# Mutating a helical minibinder against a bacterial SCP2 domain

Target, a bacterial SCP2 domain-containing protein: MGFMYPSAEWMKELKRICNEDGEFKNSVGKFKGSFVFQVLPEPGKLEKPAFLKFAIADGSATDAGAAETLDELGDVDYVLEGNYTIWKEVISGKREPLRSIMTRKLKVTKGKQLTLLKNTKMAMRMISNSVKVSSVFADE

Starting minibinder: SLTEEEKKVQREFVRLAVEQAYDELEEAREKVRREGTEEARRAYRELKREYKEFLRSVLVEVQENPKAKRMVEEFLRQ

Predicted structure:
């Protein structure tokens, strides 16, 4: 029915939607990189941190998953950190990700952020697709 | 080392980021002038702090790019 956010199942559904989306694949181009989206806990909303993995290569999303620690996901190129509320707003299309980075609501804690930020079309398409996931939120 | 094309991309991004920061901060300053509330003043101060922190993180990445570095430094002197 729905996919709990944040979870491995949620990320796998996003991967499926992105790989069926020709506009996402166009936006990827020759980009190759692996990401962790680190979701910080907020009492009463998310009790444990979540580390969500998404990897892109060869014109598509190639890996998606989740863990409770970064080490479980291996060596990745970029880590973006934000609290549960910020991420929920971003993946629901209610908060602009680039401005969130510029105003420190999301932080790039691993990877060269200027290299990442030049791929804003890809990021915006990922967010558009994240809105299409049938999401279930524990705080609702 | 960065290629000249990579430096051009850095300069373009920095220019856009600094322009957005200036525009949003001016809008926030106008709100302070218009409303005169402590809430508006706090929002302006926090936005300025947030943009400065972001651009300090960019400064680390553009050390090999004198033009990009100067743009960031000029903003940070505010």
């Amino acid at each position: 029915m729905g996919f709990m956010y944040p979870s491995a199942e949620w990320m796998k559904e996003l991967k499926r939607i992105c790989n069926e989306d020709g506009e996402f694949k166009n936006s990827v181009g020759k980009f190759k990189g692996s990401f962790v989206f680190q979701v910080l806990p907020e009492p009463g909303k998310l009790e444990k941190p979540a580390f969500l993995k998404f990897a892109i290569a060869d014109g598509s999303a190639t890996d998606a998953g989740a863990a409770e620690t970064l080490d479980e996901l291996g060596d990745v190129d970029y880590v973006l950190e934000g609290n549960y509320t910020i991420w929920k707003e971003v993946i629901s299309g209610k908060r602009e990700p680039l401005r969130s980075i510029m105003t420190r609501k999301l932080k790039v804690t691993k990877g060269k952020q200027l290299t990442l930020l030049k791929n804003t079309k890809m990021a915006m398409r990922m967010i558009s697709n994240s809105v299409k996931v049938s999401s279930v939120f524990a705080d609702e | 080392s960065l290629t000249e094309e990579e430096k051009k991309v850095q300069r373009e991004f920095v220019r856009l980021a600094v322009e957005q920061a200036y525009d949003e901060l001016e809008e926030a300053r106008e709100k302070v002038r218009r409303e005169g509330t402590e809430e508006a003043r706090r929002a302006y101060r926090e936005l300025k702090r947030e943009y400065k922190e972001f651009l300090r993180s960019v400064l680390v990445e553009v050390q090999e790019n004198p033009k990009a570095k100067r743009m960031v430094e000029e903003f940070l002197r505010q």

The site combined a hydrophobic patch on the target's helices (L98, I101, M102, L114, L117) with polar T103 and Q113 and basic R99, R104, K105, K112 and K118. The binder met it with its first two helices. Below, residues numbered up to 78 are the binder's, and higher numbers are the target's. All structures and outcomes came from computation, and none was measured in an experiment.

## Step 1: Q20M

Q20, on the binder's first helix, only grazed the target's R99 and M102. With methionine there, predicted affinity was essentially unchanged, and the starting design remained the running best. M20 rested against M102 while F13 lost that contact, so gain and loss may have cancelled.

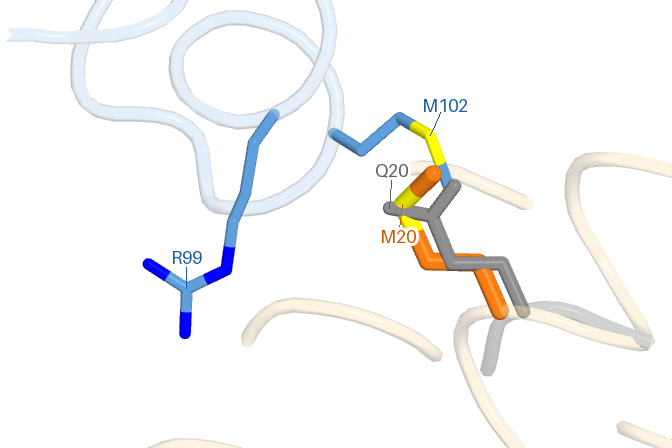
Q20M near target R99 and M102, with the old side chain gray, the new one orange and target residues blue. Only one of the repeated predictions is pictured each time, with dashes for its possible hydrogen bonds; a bond that most other predictions lack is treated as absent in the text.

## Step 2: F13L

F13, on the first helix, lay across L98, M102, L114 and L117. Leucine gave higher predicted affinity, and this variant became the running best. L13 touched L114 and K118, while V14 now reached L114 and Q20 settled against M102. The smaller side chain probably let its neighbors sit closer to the target.

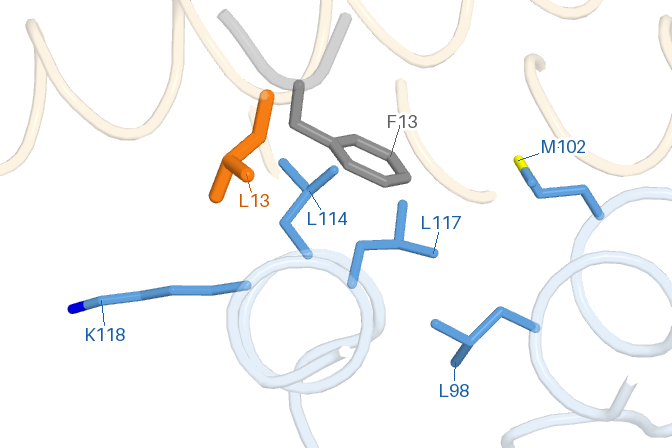
F13L with target L98, M102, L114, L117 and K118.

## Step 3: E61V

E61, on the second helix, touched K112 and Q113 and hydrogen-bonded to the backbone of Q113 and L114. Predicted affinity was far lower with valine, which was discarded. No reliable binding arrangement emerged. Valine's side chain cannot accept hydrogen bonds, so the mutation likely removed an anchor to the target's backbone.

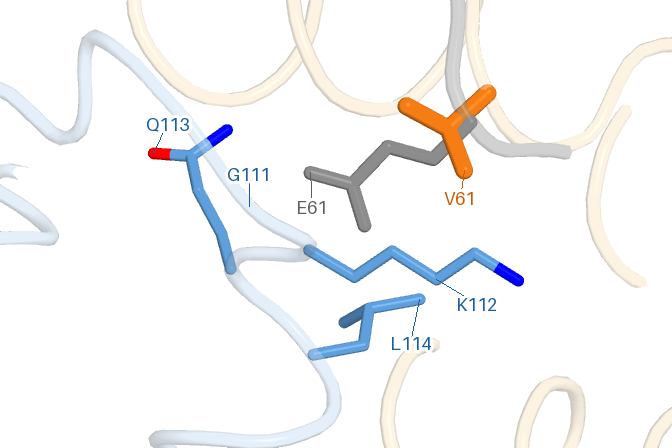
E61V, overlaid on the earlier pose, with target G111, K112, Q113 and L114.

## Step 4: E24G

E24, on the first helix, leaned against R99 and formed a salt bridge with it. Glycine made little difference to predicted affinity and was not kept. G24 had no lasting contact with the target, suggesting that this ion pair contributed little, as is common where water competes for the charges.

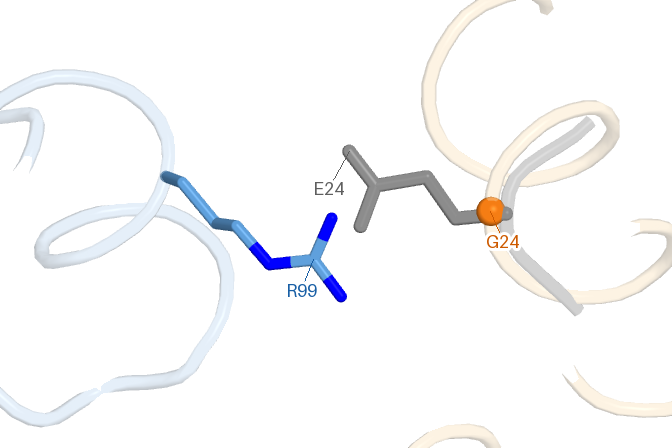
E24G beside target R99.

## Step 5: E50V

On the second helix, E50 touched T103 and formed a salt bridge with K105. Valine lowered predicted affinity, so the running best stood. V50 contacted T103 and R104, and E53 gained a salt bridge to R104, but the link to K105 was gone. A branched, nonpolar side chain may suit this polar edge poorly, and valine is also a weaker helix former.

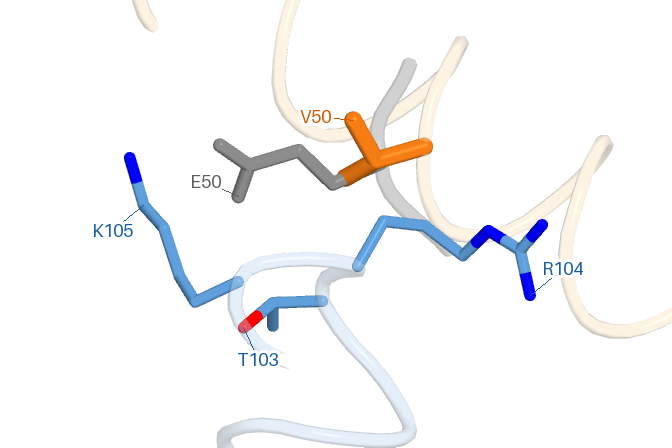
E50V with target T103, R104 and K105.

## Step 6: V14M/F54V

V14, on the first helix, touched L114, and F54, on the second, lay against I101, M102, R104 and Q113. The pair had far lower predicted affinity and was dropped. The binder could no longer be placed with confidence. Removing the large ring plausibly left a hollow in the interface, though M14 may also have been responsible.

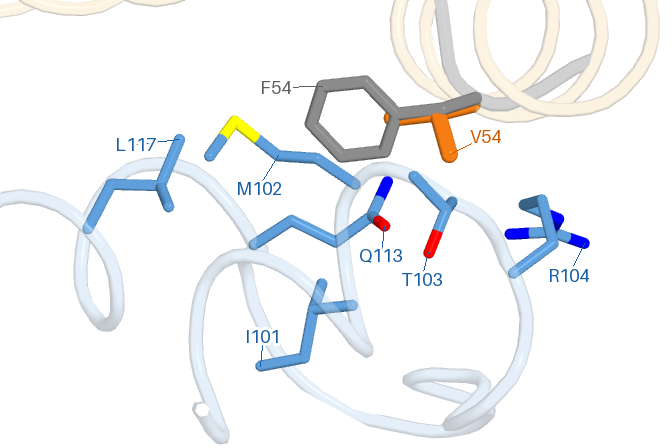
F54V, overlaid on the earlier pose, with target I101, M102, T103, R104, Q113 and L117.

## Step 7: V58W

V58, on the second helix, sat against L114. Tryptophan brought a steep fall in predicted affinity and was rejected. The model found no convincing complex, perhaps because the bulky indole could not fit a space suited to valine.

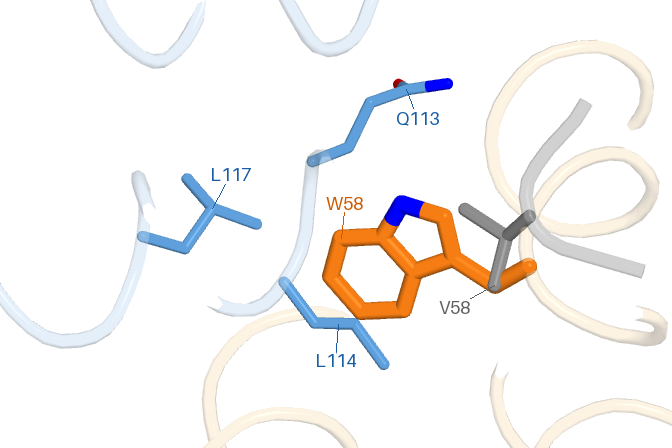
V58W with target Q113, L114 and L117.

## Step 8: V9I/L47A

V9, on the first helix, contacted K118, while L47, on the second, only brushed R99 and T103. Predicted affinity was much lower for this pair, and neither mutation was kept. The binder's placement became uncertain, which such peripheral contacts do not explain. L47 might have supported the binder's own fold, but the mutations were not tested separately.

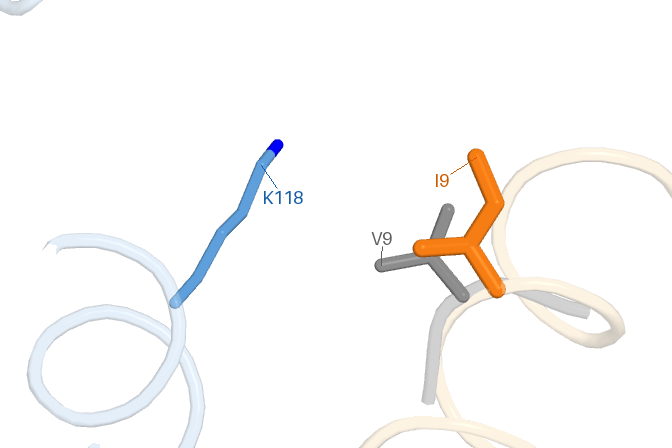
V9I, overlaid on the earlier pose, beside target K118.

## Step 9: E19R

E19, on the first helix, had no consistent contact with the target. Arginine raised predicted affinity, making F13L/E19R the running best. R19 did not engage the target either, so the contacts leave the gain unexplained.

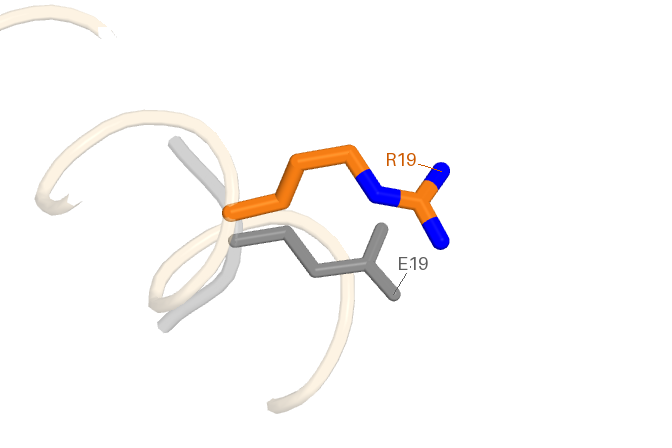
E19R, with no target residue close enough to be drawn.

## Step 10: E24P

E24 still rested against R99 and formed its salt bridge. With proline, predicted affinity was far lower, and the running best stayed in place. P24 made no stable target contact, and the binder shifted. L13 gained L117, but V9 lost K118, Q10 lost L114 and E53 lost R104. Since glycine had given up the same salt bridge at little cost, distortion of the helix by proline was the likelier cause.

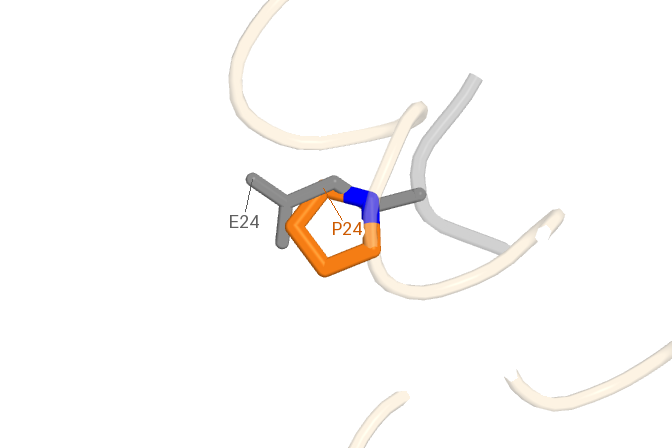
E24P, with the old binder overlaid on the new pose and no target residue close enough to be drawn.

## Step 11: Q20Y/Y51F

Q20 contacted M102, and Y51, on the second helix, lay against M102 and T103. Predicted affinity held about level, and the pair was not carried forward. Y20 spread across L98, R99 and M102, and F51 kept tyrosine's contacts without the hydroxyl. Meanwhile V9 left K118, Q10 left L114 and E24 no longer leaned on R99, possibly offsetting the added contact.

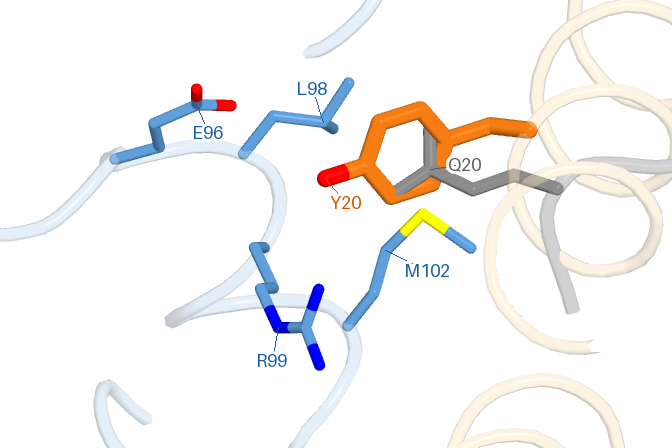
Q20Y with target E96, L98, R99 and M102.

## Step 12: A17L/E24S

A17, on the first helix, scarcely reached M102, and E24 was paired with R99. Together the mutations gave higher predicted affinity, and both joined the running best. L17 met M102 and L117, and S24 hydrogen-bonded to R99. L13 and F54 also gained L117, while V9 lost K118 and V14 lost L114. Fuller coverage of the hydrophobic patch was a plausible reason, although neither mutation was tested alone.

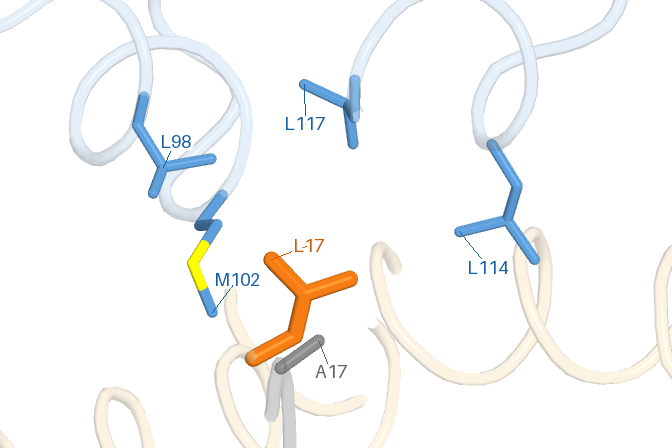
A17L with target L98, M102, L114 and L117.

## Step 13: E61L

E61 touched K112, Q113 and L114 and retained its hydrogen bonds to the Q113 and L114 backbone. Leucine left predicted affinity far lower and was set aside. As with valine, no dependable complex was modelled. A longer hydrophobic side chain apparently could not substitute for the carboxylate.

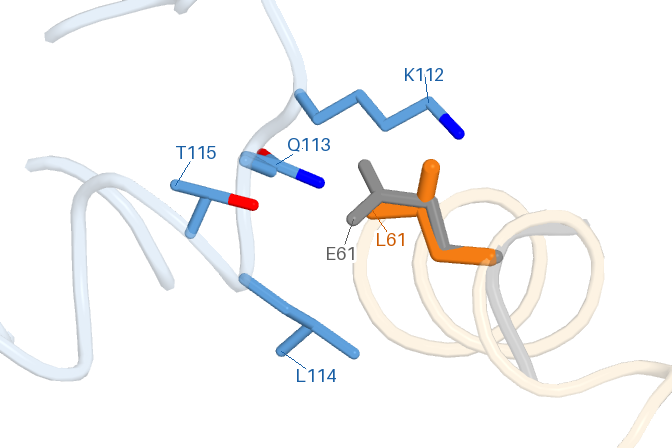
E61L, overlaid on the earlier pose, with target K112, Q113, L114 and T115.

## Step 14: E61D

The same glutamate, hydrogen-bonded to the Q113 and L114 backbone, was next replaced by aspartate. Predicted affinity was lower, though the drop was smaller than with valine or leucine, and E61 stayed. D61 touched only L114 and lacked the backbone hydrogen bonds. It kept the charge but was one methylene shorter, suggesting that reach mattered too.

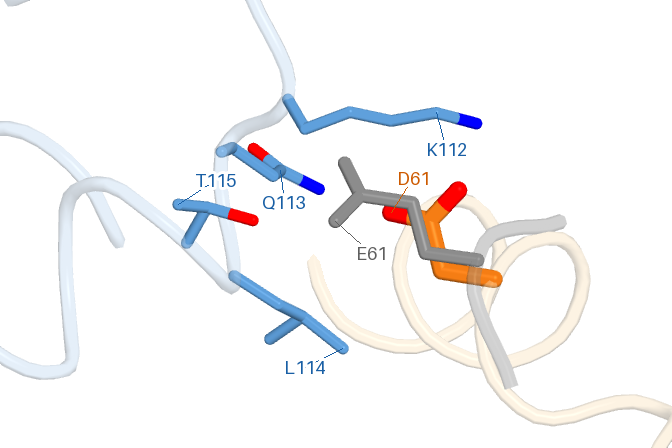
E61D with target K112, Q113, L114 and T115.

## Step 15: E50K/F54L

E50 contacted T103 and paired with K105, while F54 covered I101, M102, Q113 and L117. Predicted affinity fell sharply with the two mutations, and both were discarded. The binder had no well-defined position on the target. Lysine could have been repelled by R104 and K105, and leucine could have underfilled the ring's space, but their effects could not be separated.

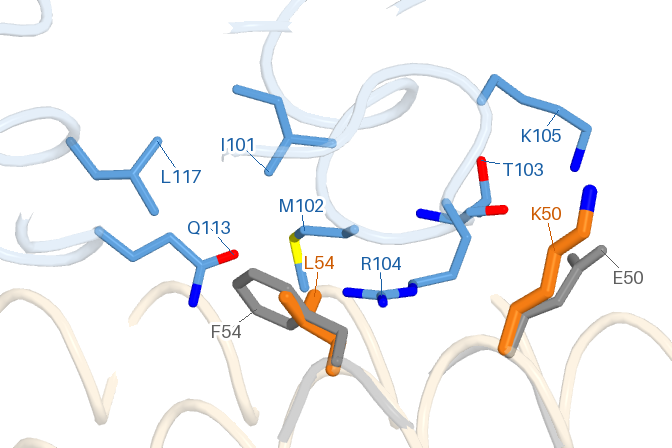
E50K/F54L, overlaid on the earlier pose, with target I101, M102, T103, R104, K105, Q113 and L117.

## Step 16: E50Q

E50 again began with its T103 contact and K105 salt bridge. Glutamine left predicted affinity about the same, and the running best was retained. Q50 kept T103 without the salt bridge. Taken with E50V, this suggested that a long, polar, helix-friendly side chain mattered more here than negative charge.

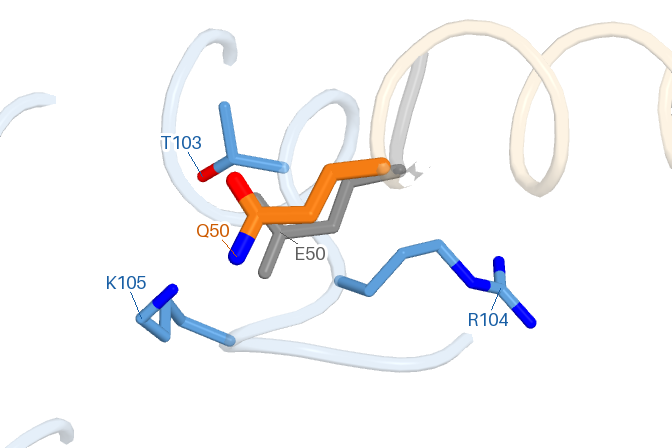
E50Q with target T103, R104 and K105.

## The final design and what the target wants

The overall best came from step 12 and carried F13L/A17L/E19R/E24S. Its predicted affinity was far higher than the starting design's, and its interface was modelled with confidence.

Final minibinder: SLTEEEKKVQRELVRLLVRQAYDSLEEAREKVRREGTEEARRAYRELKREYKEFLRSVLVEVQENPKAKRMVEEFLRQ

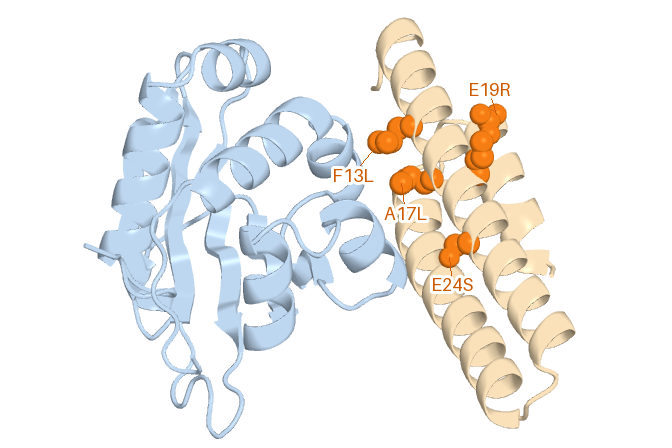
The final complex, with the target pale blue, the binder pale orange and side chains that differ from the start as orange spheres.

The predictions favor closely fitted hydrophobic side chains over the target's I101, M102, L114 and L117. On the binder's first helix, that means leucine over phenylalanine at 13 and probably leucine at 17, which arrived together with S24. On the second, it means a small residue such as valine at 58 and probably the phenylalanine ring at 54, although both replacements there came with another mutation. An aromatic residue at 51 covered M102 and T103 in the final design.

The clearest polar preference is glutamate at 61, long enough to hydrogen-bond to the backbone of Q113 and L114. S57 and E53 added links to Q113 and R104 but were never varied. The other salt bridges tested seem dispensable: position 50 accepted glutamine, and 24 accepted glycine. Position 20 tolerated larger residues without a net gain, and arginine was favored at 19 for no evident reason.

The predictions argue against nonpolar or shorter residues at 61, tryptophan at 58, valine at 50 and proline in the helix at 24. They also argue against V14M/F54V, V9I/L47A and E50K/F54L as combinations.